The target was an arginase-family protein (arginase/agmatinase/formiminoglutamate hydrolase) from Bacillota.

Target sequence: MSKTVRLIYPDYQSRGLDTYYLGSKLMSCIIPKNAEQETLTVQIDPPGTKEYEVTDGIYARETVETNIIQGGKLLEDAAPDRVITIGGNCLVSQAPFDYLHGKYDNVGIIWIDAHPDVSTPADGYPYAHAMVLGNLLGGGDEKLSGLMKSPKFKP

Starting minibinder: MRYEARYGRVRAIYDLDTGRYEVRRRGSPSRRSKVDFGPIQIALPPDDVVMVLIPASVPPDLTPEELDDAIEEMRAVALLALRIFERS

In silico complex, binder last:
Amino acid sequence: MSKTVRLIYPDYQSRGLDTYYLGSKLMSCIIPKNAEQETLTVQIDPPGTKEYEVTDGIYARETVETNIIQGGKLLEDAAPDRVITIGGNCLVSQAPFDYLHGKYDNVGIIWIDAHPDVSTPADGYPYAHAMVLGNLLGGGDEKLSGLMKSPKFKP
Amino acid sequence: MRYEARYGRVRAIYDLDTGRYEVRRRGSPSRRSKVDFGPIQIALPPDDVVMVLIPASVPPDLTPEELDDAIEEMRAVALLALRIFERS
């Protein structure tokens, strides 16, 4: 019997936009319920409760790192076979991709409806949401990419 | 293979063969809700979908009409994502 969990991950720091917190919470209410799927929630401070700065080129670096680690631990402890990740921005997929890559031999990634073009998702852009694919491949931010427990993804 | 979900006036469509993704509101000229969805992301072993990401961003100052539109769109996208997830 396959185990599916729902991971609610209302990250807004990785994009620097509080609207992702509200959007995540609303989506968690809108998605059809399923009592057989355990809900895991990454605990994230609501907007306005902390001030964040850019550290070593990443906005809210410590918080982003802490949340990725929390998401990974929630998944490892629940040991699901499949994950529905709800909310946040692209950054929230790093932990579940890493977990699933470590669980399955061959995991591909499909991105549906590419991110809006942020004209500089390269050096100097401090928001981690744009770095997920790079982190998974080993070419993104060294510290964030180093949080992965599975091998890096291959292109 | 083509996936479709509909809720209210909204259709959400993803064509796996071409990569085309659309969210459309039937009726008046397309005033999309103010929801910024970002990409739906999928993790696949060869024959199964094992992960889907359903992102959302909602501004705080929506009128009641704008909020209704946003909820319809979010539900259609969630249903689409779940249909993709359940394909295995």
């Amino acid at each position: 019997m396959s185990k599916t969990v729902r991971l609610i991950y209302p990250d807004y720091q990785s994009r620097g936009l509080d609207t992702y917190y509200l959007g995540s919470k609303l989506m968690s209410c809108i998605i059809p319920k399923n009592a057989e799927q355990e809900t895991l929630t990454v605990q994230i401070d609501p907007p306005g409760t902390k001030e964040y700065e850019v550290t070593d080129g990443i906005y809210a670096r410590e918080t982003v790192e802490t949340n990725i680690i929390q998401g990974g631990k929630l998944l490892e402890d629940a040991a699901p076979d499949r994950v529905i990740t709800i909310g946040g921005n692209c950054l929230v997929s790093q932990a579940p991709f890493d977990y699933l890559h470590g669980k399955y031999d061959n995991v591909g990634i499909i991105w549906i409806d590419a991110h809006p073009d942020v004209s500089t998702p390269a050096d100097g852009y401090p928001y981690a949401h744009a770095m997920v694919l790079g982190n998974l491949l080993g070419g993104g931010d060294e510290k964030l990419s180093g949080l992965m427990k599975s091998p890096k993804f291959k292109p | 293979m083509r996936y479709e979900a509909r809720y209210g006036r909204v259709r959400a469509i993803y064509d796996l063969d071409t990569g085309r993704y659309e969210v459309r509101r039937r009726g008046s000229p397309s005033r999309r809700s103010k929801v910024d969805f970002g990409p739906i992301q999928i993790a696949l072993p060869p024959d199964d979908v094992v992960m889907v990401l359903i992102p959302a961003s909602v501004p705080p100052d929506l009128t009641p009409e704008e909020l209704d539109d946003a909820i319809e769109e979010m539900r259609a996208v969630a249903l689409l994502a779940l249909r993709i997830f359940e394909r295995s």

All structures and outcomes here were computed predictions, and none was tested experimentally.

## Round 1

Ile40Val/Ile42Asp/Leu44Asn/Leu53Phe weakened predicted binding, so the starting sequence remained the working design. Binder positions 40, 42 and 44 lost their backbone hydrogen bonds to target strand residues Ile112, Ile110 and Gly108. The pose shifted, and the new Phe53 paired with target Ile110 instead. Polar side chains probably suited this hydrophobic strand poorly.

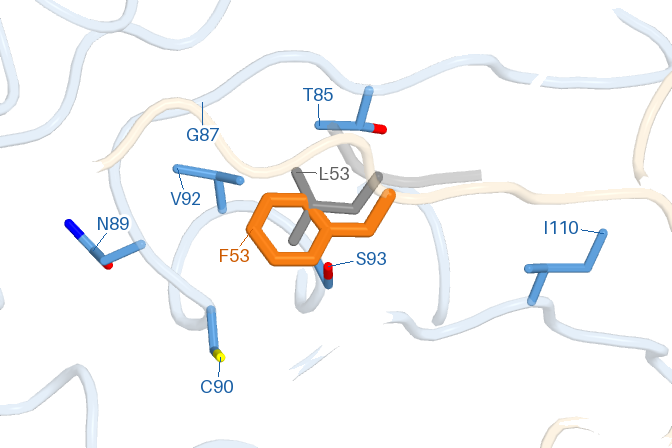
Leu53Phe, with the old side chain gray, the new one orange, and target residues including Cys90, Val92 and Ile110 blue. These views use one predicted model apiece and draw its polar contacts as dashes; the discussion ignores those that don't recur across predictions.

## Round 2

Put simply, Gln41Tyr/Ile42Trp was predicted to leave the binder sticking about as before, and was not kept. Tyr41 gave up a hydrogen bond to target Ser93 but reached target Cys90, while Trp42 packed against target Ile110 instead of Ile112. The backbone bond at binder position 42 survived, suggesting room for bulky aromatics.

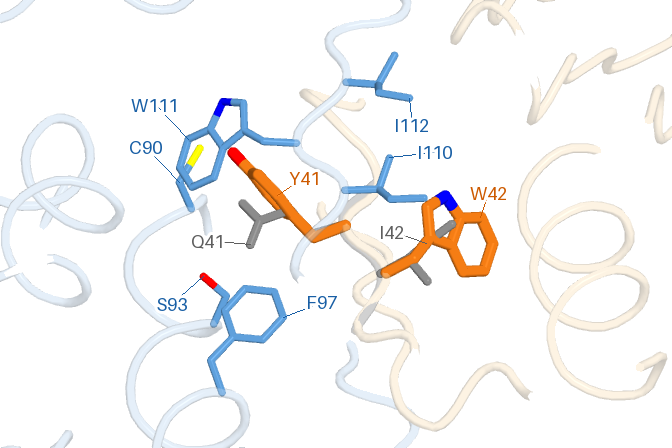
Gln41Tyr/Ile42Trp beside target Ser93, Phe97, Ile110 and Trp111.

## Round 3

The computed binding verdict on Ala56Gln/Phe85Ile was an improvement, and both entered the working design. In a binder loop, Ala56 had touched only target Gly23. Gln56 added hydrogen bonds to the target backbone at Gly23 and Gly88 and lay against target Met27. On the binder helix, Ile85 retained target Arg82 and Ile84 but lost Thr4 and Val83. Neither substitution was tested alone.

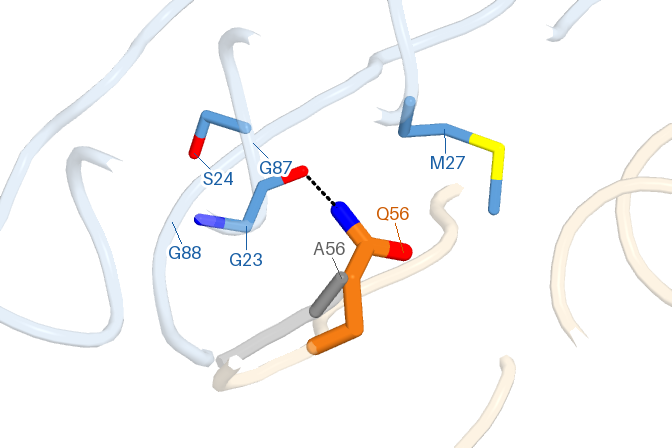
Ala56Gln beside target Gly23, Met27 and Gly88.

## Round 4

After Leu16Pro/Val52Ile/Gln56Ala/Glu86Asp, predicted affinity was lower, and the set was dropped. Ala56 lost glutamine's hydrogen bonds and only grazed the target. Pro16 left target Ile110, and the shorter Asp86 lost a hydrogen bond to target Gln37. Ile52 preserved valine's contacts, making the other substitutions likelier causes.

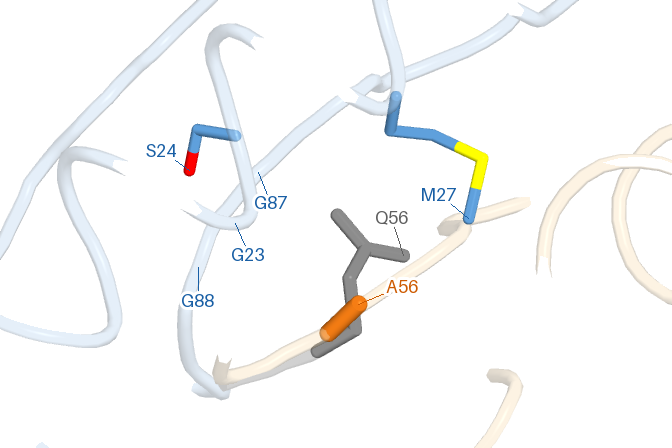
Gln56Ala near target Gly23, Met27 and Gly88.

## Round 5

In the predictions, Val50Ala/Ile85Leu appeared to compromise binding and was discarded. Ala50 kept its strand pairing and its contact with target Leu100, but fell short of target Arg82 and Tyr104. Leu85 lost the backbone hydrogen bond to that same arginine, so both may have loosened one patch.

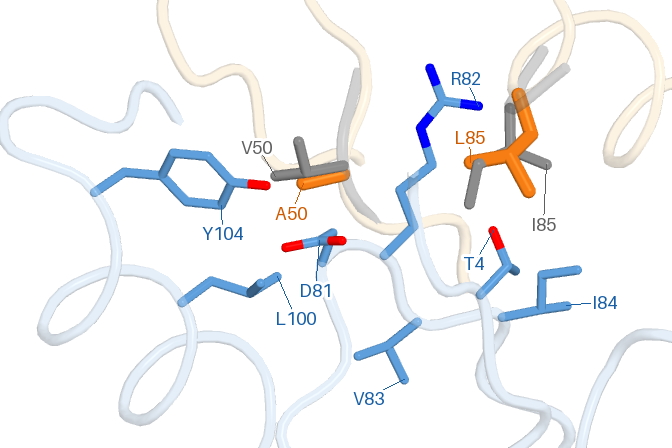
Val50Ala/Ile85Leu with target Arg82, Ile84, Leu100 and Tyr104.

## Round 6

Ala43Tyr/Ile54Phe weakened modelled binding, and the working design stood. Tyr43 extended beyond alanine's partner, target Phe97, to cover more surface and hydrogen-bond with target His101. However, Phe54 in the binder loop lost a backbone bond to target Thr85. The added bulk may have disturbed the fit, despite the extra contacts.

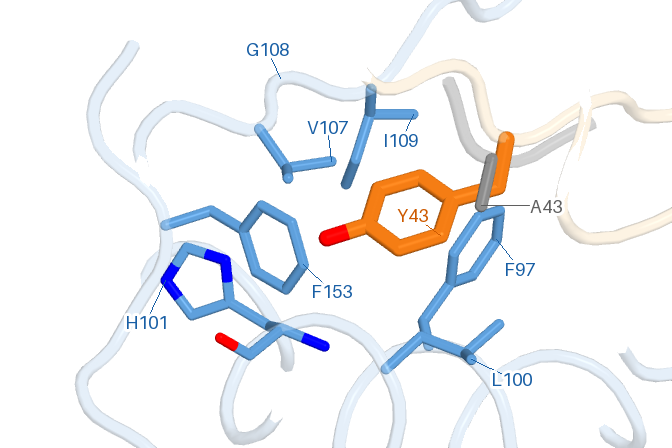
Ala43Tyr among target Phe97, His101 and Phe153.

## Round 7

Val50Leu/Met74Ile was predicted to make the binder stick less tightly and was set aside. Leu50 exchanged target Arg82 for Val107, while Ile74 on the binder helix still met target Leu26, Met27 and Ile30. These modest changes did not clearly explain the decline.

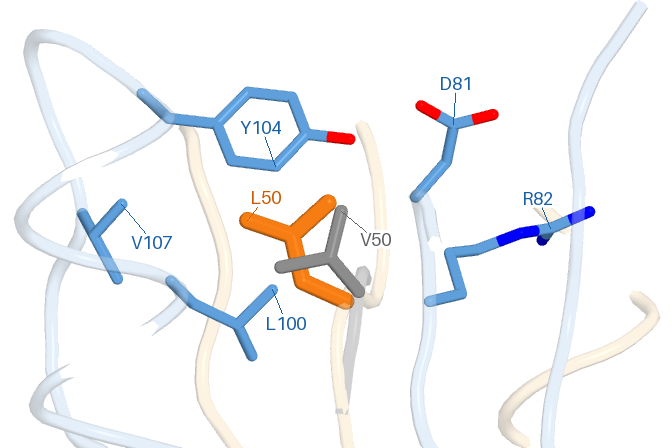
Val50Leu with target Arg82, Leu100, Tyr104 and Val107.

## Round 8

For Met51Arg/Leu82Ile, the computed binding verdict was far worse, and neither was retained. From a binder strand, Met51 had nestled among target Val83, Ser93, Pro96, Phe97 and Leu100, whereas Arg51 hardly engaged the target. Ile82 kept leucine's contacts with target Ile31 and Pro32. A charge facing a largely hydrophobic pocket was the likelier problem.

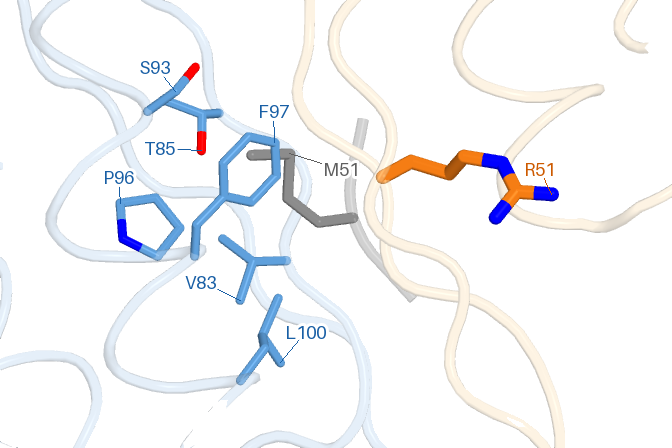
Met51Arg with target Val83, Pro96, Phe97 and Leu100.

## Round 9

After Ile42Val/Ile85Ala, expected affinity was much lower, and the pair was rejected. Val42 kept its backbone bond to target Ile110 but no longer packed against it. Ala85 lost target Arg82, retaining only Ile84. Shortening both side chains probably left too little hydrophobic surface buried.

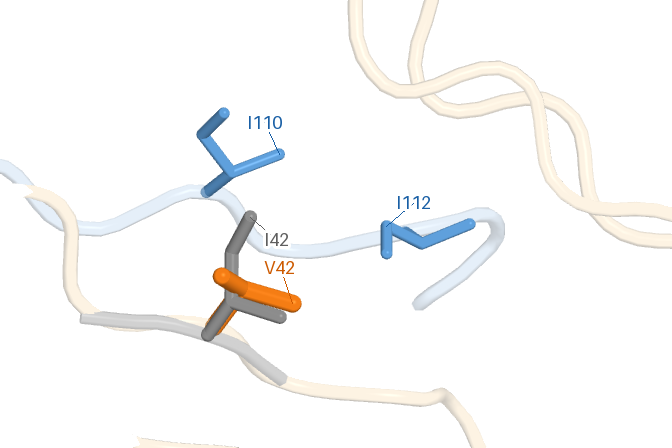
Ile42Val beside target Ile110 and Ile112.

## Round 10

Met51Gln/Gln56Arg/Ile71Trp/Leu82Phe appeared to compromise predicted binding severely and was dropped. Gln51 vacated the pocket methionine had filled, suggesting that even an uncharged polar group fitted poorly. Arg56 lost the hydrogen bonds to target Gly23 and Gly88. Trp71 and Phe82 broadened the binder helix's contacts without rescuing the design.

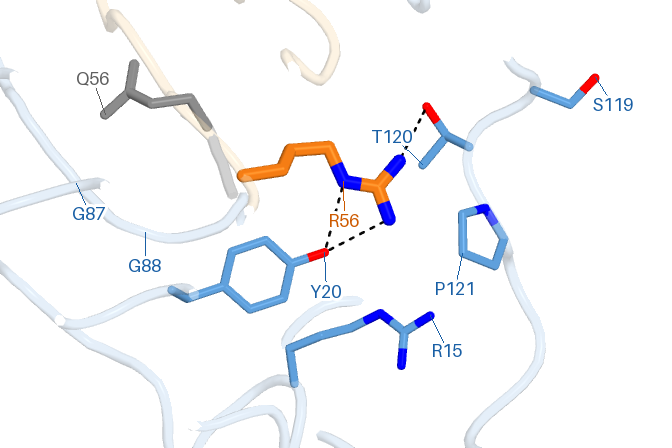
Gln56Arg near target Arg15, Tyr20 and Gly88.

## Round 11

Leu16Met/Ile40Leu/Val50Phe/Leu53Val weakened computed binding and was not carried forward. Met16 lost target Ile110, and the smaller Val53 lost target Val92, while Leu40 kept its backbone pairing. Phe50, like leucine earlier, traded target Arg82 for Val107. Several small packing losses may have added up.

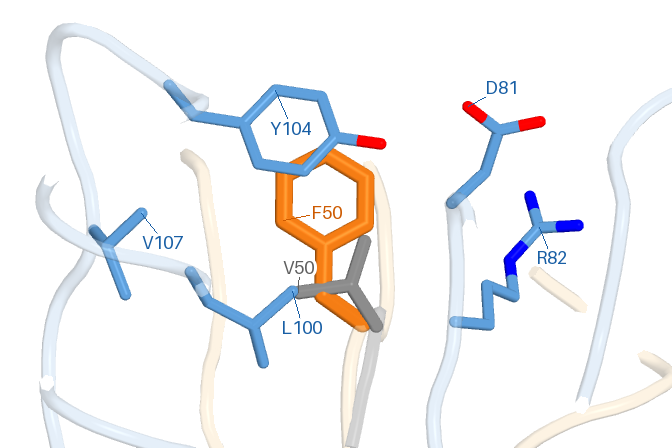
Val50Phe with target Arg82, Leu100, Tyr104 and Val107.

## Round 12

Put simply, Ile40Arg/Leu44Ile/Pro55Arg/Gln56Ala loosened the binder's predicted grip, leaving the working design unchanged. The pose moved, and binder positions 40 and 44 lost their backbone bonds to target Ile112 and Gly108. Arg55 sat near target Arg15, where repulsion was plausible, and Ala56 lacked the hydrogen bond to target Gly23.

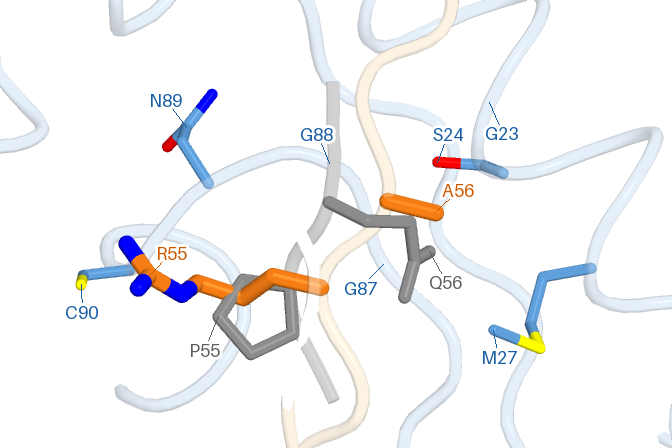
Pro55Arg/Gln56Ala beside target Gly23, Met27, Asn89 and Cys90.

## Round 13

The modelled binding verdict on Val49Ile/Val52Tyr was worse, so both were discarded. Binder position 49 only brushed target Arg82 with either residue. Tyr52 kept its backbone bonds to target Val83 and Thr85 but lost valine's packing against target Ile84, perhaps because the ring could not fit there.

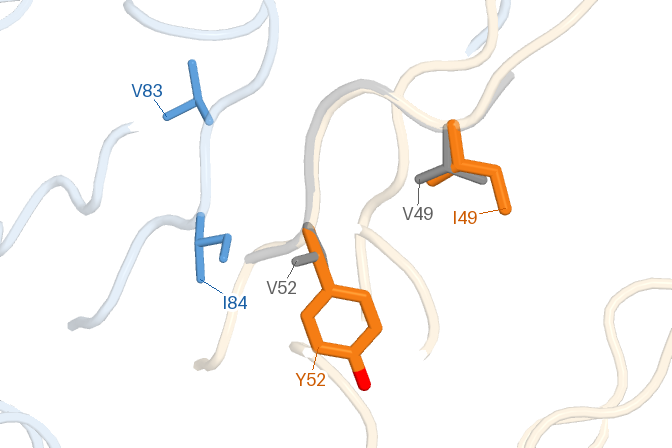
Val49Ile/Val52Tyr near target Val83 and Ile84.

## Round 14

After Tyr14Leu/Ile40Val/Ile42Leu/Leu44Val, predicted affinity was higher, and all four joined the working design. Binder positions 40, 42 and 44 kept their backbone pairing, Val44 added packing against target Gly108 and Ile110, and Leu14 took over tyrosine's contact with target Ile112. Aliphatic side chains apparently suited this strand, though no single substitution could be credited. Val40 had also featured in round 1, which pointed to its companions there as the trouble.

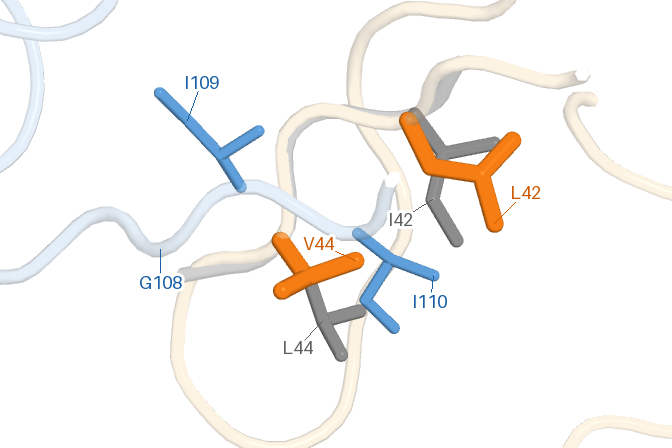
Ile42Leu/Leu44Val along target Gly108, Ile109 and Ile110.

## Round 15

In the predictions, Asp48Lys/Met51Leu appeared to compromise binding and was not kept. Reversing the charge at binder loop position 48 removed a salt bridge to target Arg82, leaving lysine against target Tyr104. Leu51 still occupied the hydrophobic pocket, so the lost bridge was the more visible explanation, although leucine could have contributed.

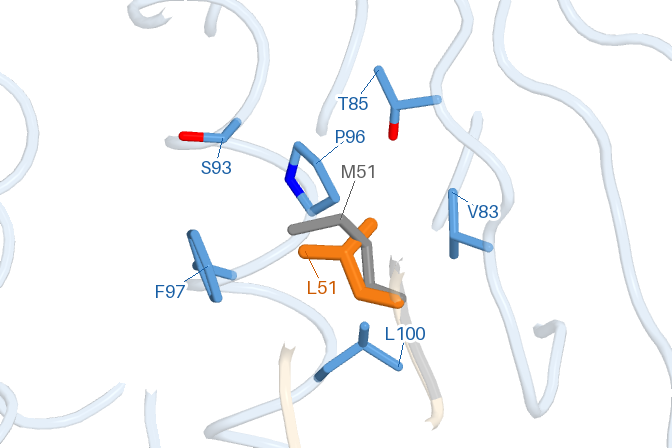
Met51Leu among target Val83, Pro96, Phe97 and Leu100.

## Final design

The best design came from round 14 and was predicted to bind far better than the start. It carried Tyr14Leu/Ile40Val/Ile42Leu/Leu44Val/Ala56Gln/Phe85Ile.

Final sequence: MRYEARYGRVRAILDLDTGRYEVRRRGSPSRRSKVDFGPVQLAVPPDDVVMVLIPQSVPPDLTPEELDDAIEEMRAVALLALRIIERS

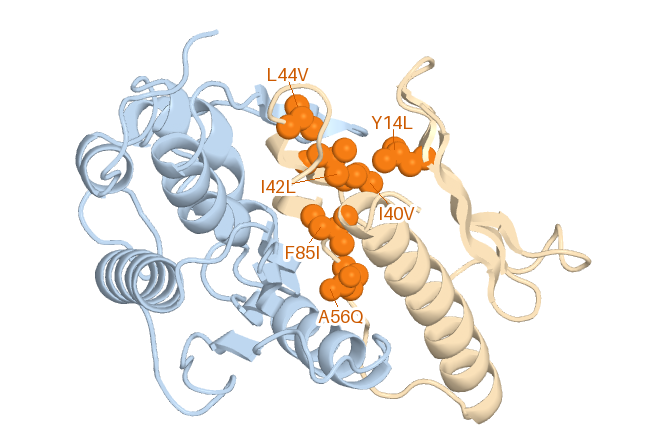
The final complex, with the target pale blue, the binder pale orange, and side chains differing from the start as orange spheres.

The predictions favored a binder that paired with two target strands, although substitutions always came in groups and individual preferences remained inferences. Along target Gly108 to Ile112, binder positions 40, 42 and 44 did best as valine, leucine and valine. Along target Val83 to Thr85, the favored binder residues were compact valines at 50 and 52, leucine at 53, and methionine at 51, reaching target Phe97 and Leu100.

Beside target Arg82, the predictions favored the binder's acidic Asp48 and its Ile85, with the helix's other hydrophobic residues covering target Leu26 to Pro32. Glutamine was preferred at binder position 56, though in the final complex it packed against target Gly23 and Met27 without its earlier hydrogen bonds.

The changes to avoid, by these predictions, were polar or charged residues at binder positions 40, 42, 44 and 51, positive charges at 48, 55 and 56, aromatic rings at 50 and 52 to 54, and truncation to alanine at 50, 56 or 85.